# Minibinder mutants against a Pseudomonadota nuclear transport factor 2 family protein

Target: MNQKQDVLNCEERLRAAMVAGDVETLSELIEDDLVFTGPMGDVTTKTEDLEAHRSRTLQIQQLDLFETALHPVHGFIVAMTKAKLEATYDQHPVSGIFAYTRLWHKGAQGWRVAAGHCSRIGDL

Starting binder, 87 residues: SLYRMSKESVENMVGAVIDAVKRDVARGEGGDPGELRRLIRKAERLLRAIRAARTDDETQDVLRRLMRLLARFPRYRRILRYFYAPY

Predicted structure:
């Protein structure tokens, strides 16, 4: 069994759920105590993240993952993924190349994101 | 870098803020309507400034001014995260 392959599969499940706005799958892949940080010092909780998708305020039209690297650290797998993203926030375009870092933890119910960070790193 | 946003991205950020504040004023939400209408006017000046910007420095100046404008409006400042860190 290859835990790295499991996490790669989870990263793809997460990607597809984000594009679909699939809040049920997102909820299964994210720990309830999630802390997700952004470059302005913002911290996002699971509830806030799910609500943006549930309300369709954030709609992702395209999320193409590239340059994924996995690094095991003391019972976690750190996934470092770059993505080309096209989305809208409240009908305003959001696009760019983004770097995601996610800490995946395997619990009784499978792999879930415990923490993460995202930064915009370029233009399409 | 963290703050290297294109002119188009900054324009979209300002537009999203304006739309959100206008919607709140129309619904009687988000706080004092006089203060929010003043916020709309200030954000509309930033929208004109970003449209007129011709350099990266001018673009980043508008972004910095937007962040300063929203420093005491956390409800609207949170909109910016979707342009920096969509999750």

The site is a pocket formed by the target's strands and helices, where aromatic F36, F98 and Y100 accompany charged D49 and R102. The binder's tail, residues 85–87, reaches into it. Binder helix 4 lies against target M40 and Y89, helix 1 follows target H92 and P93, and the N-terminal loop meets target P39 and R120. All structures and binding effects here are computed, not measured.

Each mutant is built on the incumbent, the best design so far.

## 1. R23N+R78K+R81V+F83S

This mutant is predicted to bind far worse than the start. Originally, binder R23 and R78 form salt bridges with target D90 and E48, binder R81 hydrogen-bonds to target T44, and binder F83 rests on target Y89 and V94. The mutant cannot be placed reliably. Losing charge pairing and aromatic surface plausibly hurts, but no single mutation can be blamed.

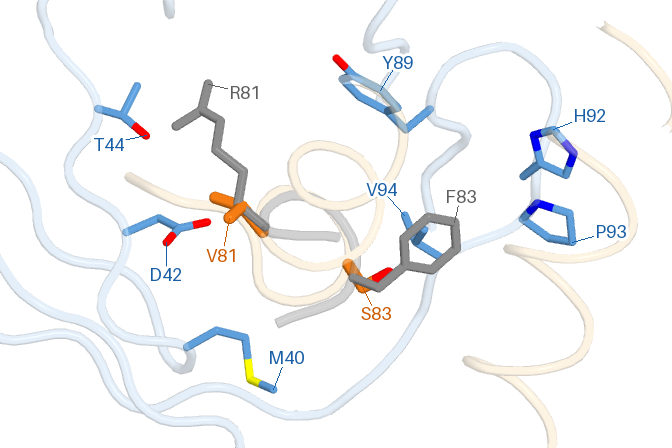
Binder F83S and R81V near target T44, Y89 and V94, with old side chains gray, new ones orange and target residues blue. Only one of the repeated predictions is pictured each time, with dashes for its possible hydrogen bonds; the text follows the consensus of the predictions, so the two can differ.

## 2. R81L

Predicted binding is essentially unchanged, so the start stays. This helix 4 position trades its hydrogen bond with target T44 for packing against target M40 and D42, apparently an even exchange.

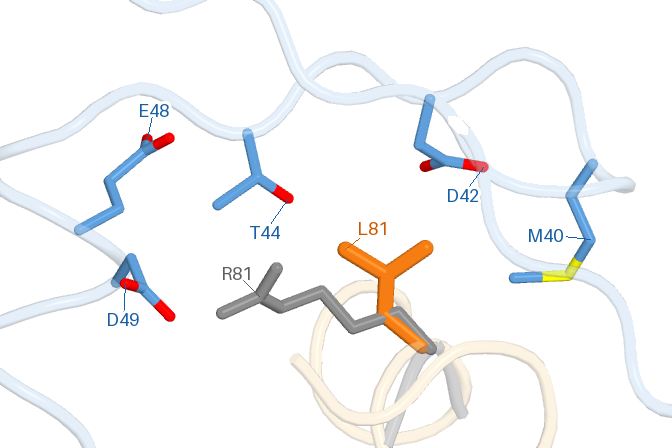
Binder R81L beside target M40, D42 and T44.

## 3. Y87Q

Y87Q is predicted to boost binding and is carried forward. The terminal tyrosine lies against target F36, D49, Y100 and R102. Glutamine hydrogen-bonds to target D49 and R102, contacts target M18 and F36, and keeps the backbone bond to target H53. Binder R81 also gains contact with target D42. This partly charged pocket seems to accommodate the amide more comfortably than the phenol.

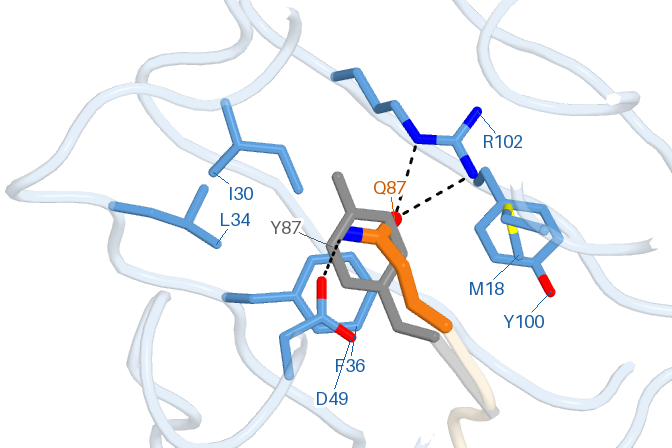
Binder Y87Q among target M18, F36, D49 and R102.

## 4. Y82Q

Predicted binding is greatly reduced. Y82, on binder helix 4, spans target A52 and Y89, whereas glutamine reaches only the latter. Binder Q87 also loses target M18, and new contacts from binder L2 and Y84 do not compensate. The broad ring probably covers this nonpolar patch better than a flexible amide can.

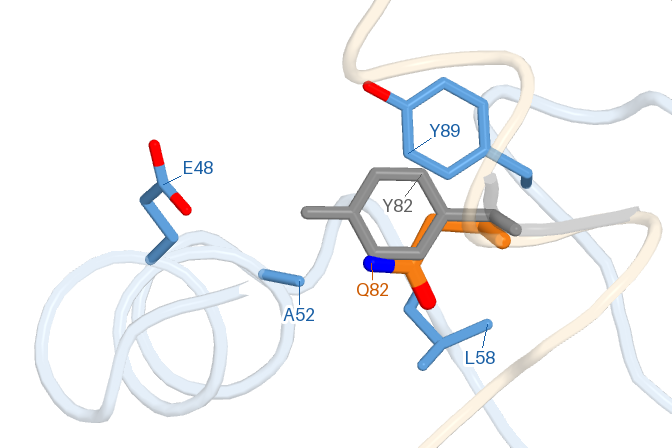
Binder Y82Q with target A52, L58 and Y89.

## 5. D19A+A85L

The pair is far inferior by the score. On helix 1, D19A removes a hydrogen bond to target H92. In the tail, A85 touches target C118, and leucine extends to target F36 and G38, while binder Q87 loses target M18. Either the missing bond or crowding of the tail could be responsible.

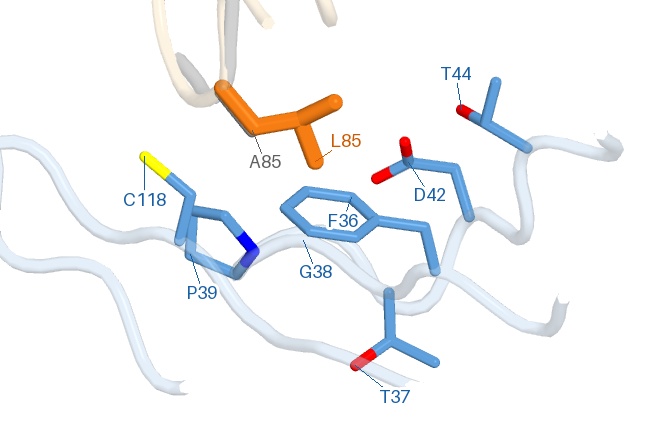
Binder A85L near target F36, G38 and C118.

## 6. M67W+I79F+L80F+Q87D

This combination is predicted to bind much worse, and its placement is uncertain. It enlarges binder M67 and L80, which sit against target M40, and binder I79, which meets target Y89. It also puts a negative charge where binder Q87 bonds to target D49. Crowding and repulsion are both possible explanations.

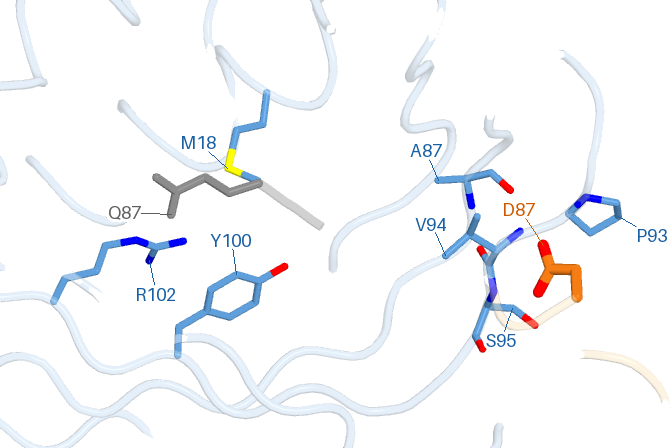
Binder Q87D, laid onto the incumbent's pose, with target M18, Y100 and R102.

## 7. G15R+R45E+Y84F+Q87W

Predicted binding holds about level, and the incumbent stays. Binder W87 reaches further hydrophobic residues, target L14, I30, L34 and V113, and still hydrogen-bonds to target D49. Binder F84 preserves the tyrosine's contacts, R15 loses glycine's backbone bond to target H92, and position 45 has no lasting contact either way. The more extensive pocket packing brings no net gain in this combination.

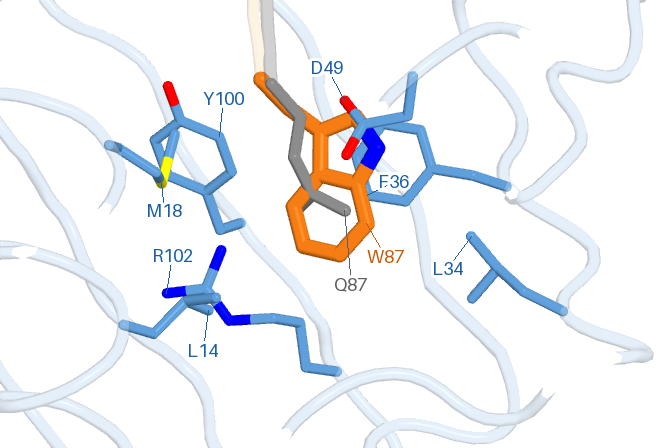
Binder Q87W among target L14, L34, F36 and D49.

## 8. S6T+A16K+R23I+P86S

These mutations are predicted to diminish binding. P86S keeps the tail's backbone bond to target Y100 but gives up target L85. On helix 1, R23I removes the salt bridge to target D90, A16K loses target H92, and the hydrogen bonds from binder N12 and D19 disappear. New bonds from binder D24 and R27 suggest that the helix settles differently. Position 6 makes no persistent contact.

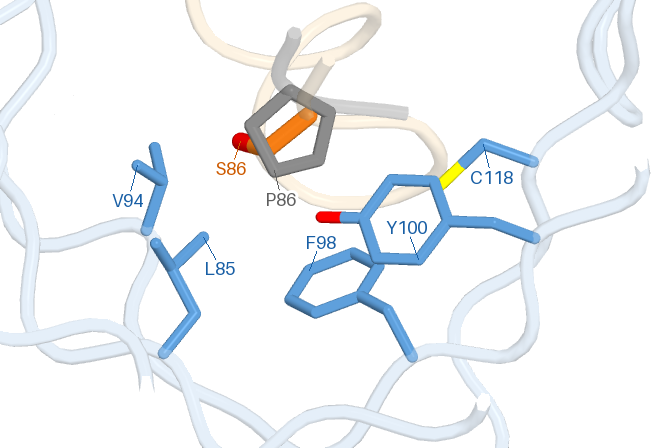
Binder P86S beside target L85, F98 and Y100.

## 9. G15Y+A85L

Predicted binding is sharply reduced. Binder Y15 replaces a backbone bond to target H92 with packing. Binder L85 leaves target C118 for target G38 and P39, and binder Q87 loses target M18 and its bond to target D49. Both A85L mutants disturb the terminal residue, suggesting that leucine is too large, though neither isolates it.

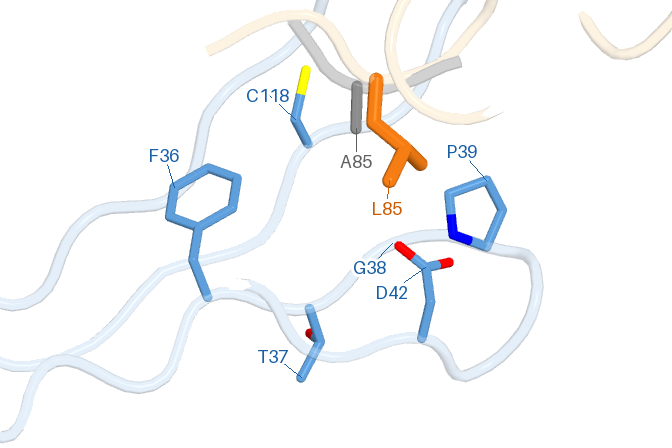
Binder A85L with target G38, P39 and C118.

## 10. M67R+Q87H

By the score, this mutant roughly ties the incumbent and is not kept. On binder helix 3, R67 only grazes target M40, where methionine packed. Binder H87 rests against target F36, T44 and D49 without glutamine's side-chain hydrogen bonds, hinting that those bonds are replaceable.

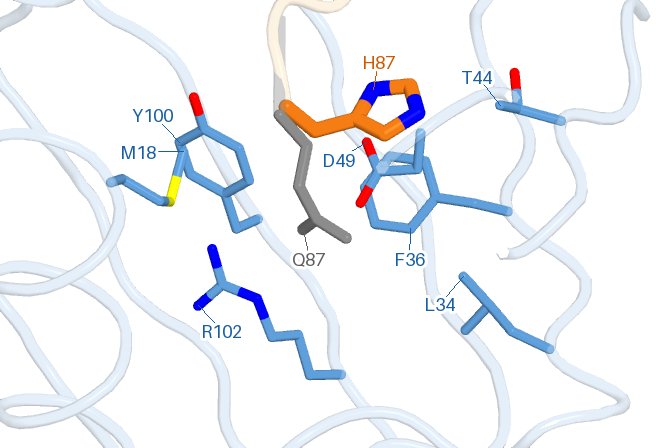
Binder Q87H near target F36, T44 and D49.

## 11. Q87P

Proline leaves predicted binding about the same, so Q87 stays. It contacts target F36 and T44 but makes none of glutamine's hydrogen bonds, even the backbone one to target H53. The contacts do not explain this tolerance, and hydrogen bonding alone is unlikely to account for glutamine's advantage over tyrosine.

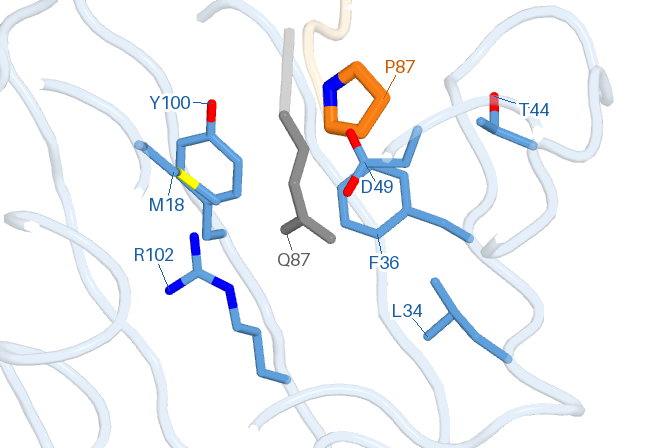
Binder Q87P beside target F36 and T44.

## 12. N12S+G15R+A43L+Y84F

This mutant is predicted to bind better and becomes the incumbent. Binder S12 retains asparagine's bond to the target P93 backbone. Binder F84 keeps the packing against target P39 and M40 and the backbone pairing with target R120. Binder R15 merely brushes target H92, and L43, on helix 2, makes no stable contact.

The new contacts come from unmutated binder R77, which packs against target M40 and bonds to its backbone. The benefit may be indirect and cannot be assigned to one mutation.

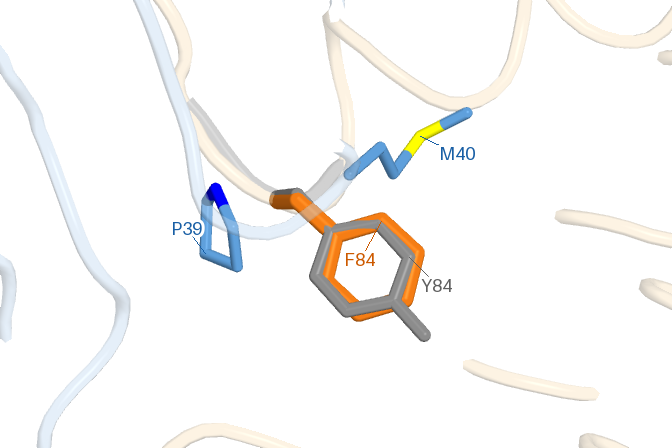
Binder Y84F against target P39 and M40.

## 13. M5D+R81Q

Predicted binding is about unchanged, and neither mutation is retained. M5D converts the N-terminal loop's packing against target R120 into a salt bridge. R81Q keeps the bond to target T44 but loses contact with target D42 and a salt bridge to target E48. Gains and losses may cancel.

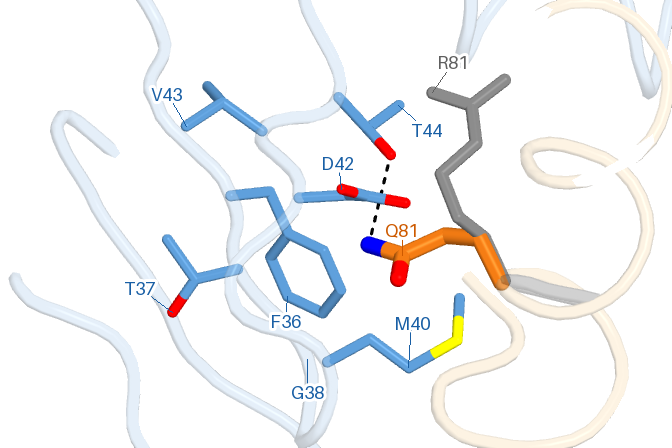
Binder R81Q near target D42, V43 and T44.

## 14. S12N+R15K+R77Y+Q87F

The mutant is inferior by the score. Binder Y77 still touches target M40 but lacks arginine's bond to that backbone and its salt bridge to target D42. Binder F87 gains target I30 and L34 while giving up side-chain hydrogen bonds. Binder N12 loses the bond to target P93, and K15 remains peripheral. The combined polar losses may outweigh the added packing.

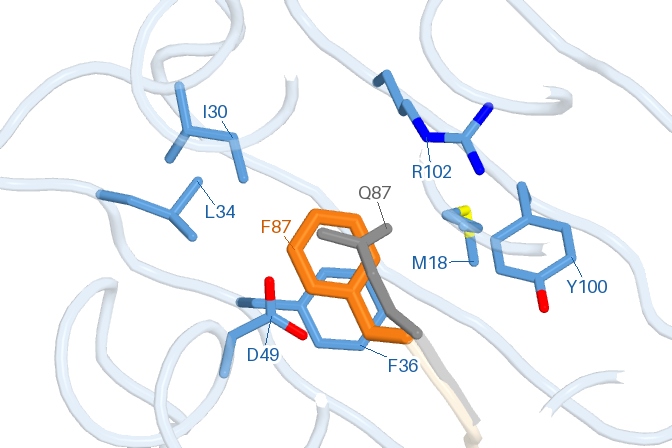
Binder Q87F among target I30, L34, F36 and D49.

## 15. S6Q+A16G+R78Q+Q87R

A large reduction in binding is predicted. R78Q removes the salt bridge to target E48, and binder R77 loses its own to target D42. A16G weakens contact with target H92 and may loosen helix 1. Binder Q6 gains packing against target D123, and binder R87 pairs with target D49, though nearby target R102 could make a positive charge costly. These effects are not separated.

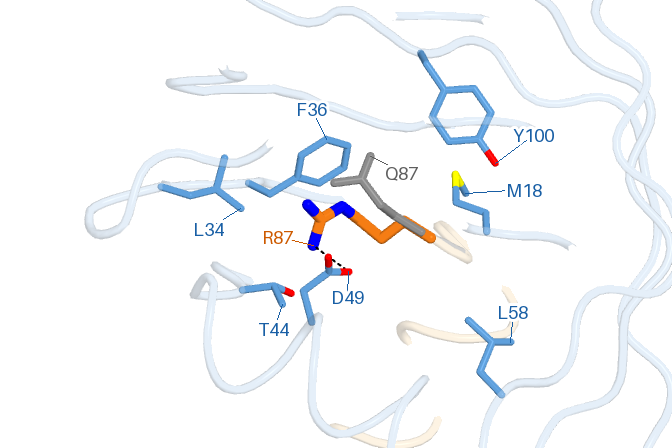
Binder Q87R with target F36, D49 and Y100.

## 16. Y3I+S6N

Predicted binding is improved, and both N-terminal loop mutations are kept. Binder I3 contacts target P39 as tyrosine did. Where binder S6 only skims target R120 and D123, asparagine packs against and hydrogen-bonds to target D123, although binder R77 loses its bond to the target M40 backbone. Asparagine's longer reach is a plausible cause, but I3 may contribute.

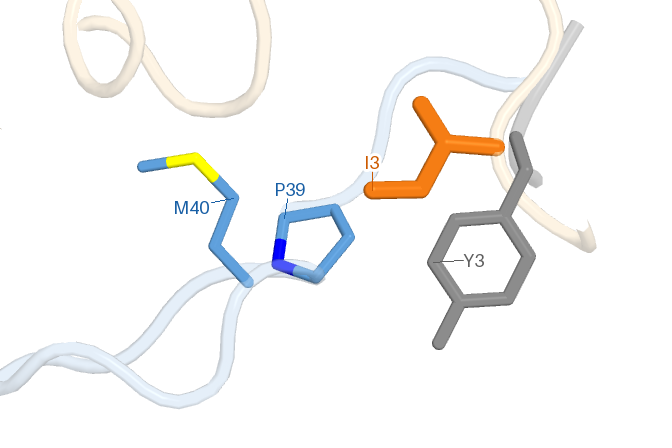
Binder Y3I beside target P39 and M40.

## What the target favors

The best design is mutant 16, which carries Y3I+S6N+N12S+G15R+A43L+Y84F+Q87 in place of the starting Y87. It is predicted to bind far better than the start, with a confidently modelled interface.

Final binder: SLIRMNKESVESMVRAVIDAVKRDVARGEGGDPGELRRLIRKLERLLRAIRAARTDDETQDVLRRLMRLLARFPRYRRILRYFFAPQ

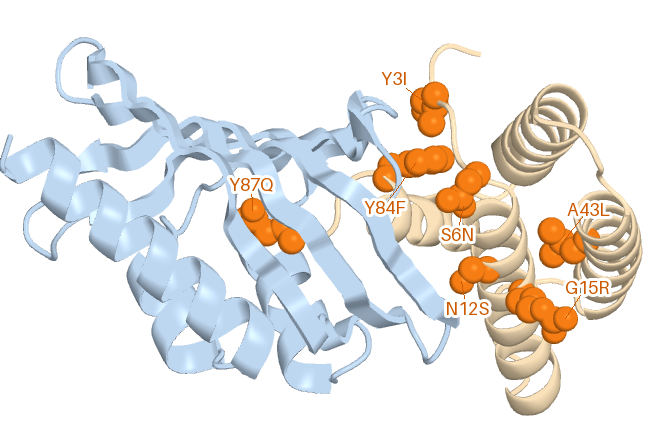
The final complex, with the target pale blue, the binder pale orange and side chains that differ from the start as orange spheres.

The predictions favor a hydrophobic face on binder helix 4, with I79, Y82 and F83 around target Y89, and L80 and an aromatic residue 84 against target M40. The ring at 82 has the most direct support. In the tail, they favor a small residue at 85 and proline at 86, judging from combined mutations. Position 87 prefers glutamine to tyrosine but tolerates proline and, alongside other changes, histidine or tryptophan.

Around this core, the favored design pairs binder R23, R77 and R78 with target D90, D42 and E48. Short polar side chains at binder 6, 12 and 19 bond to target D123, P93 and H92, while binder 81 is permissive. The predictions argue against glutamine at 82 and, less directly, against bulk at 85, charge at 87, enlarging several core residues at once, or stripping the surrounding salt bridges.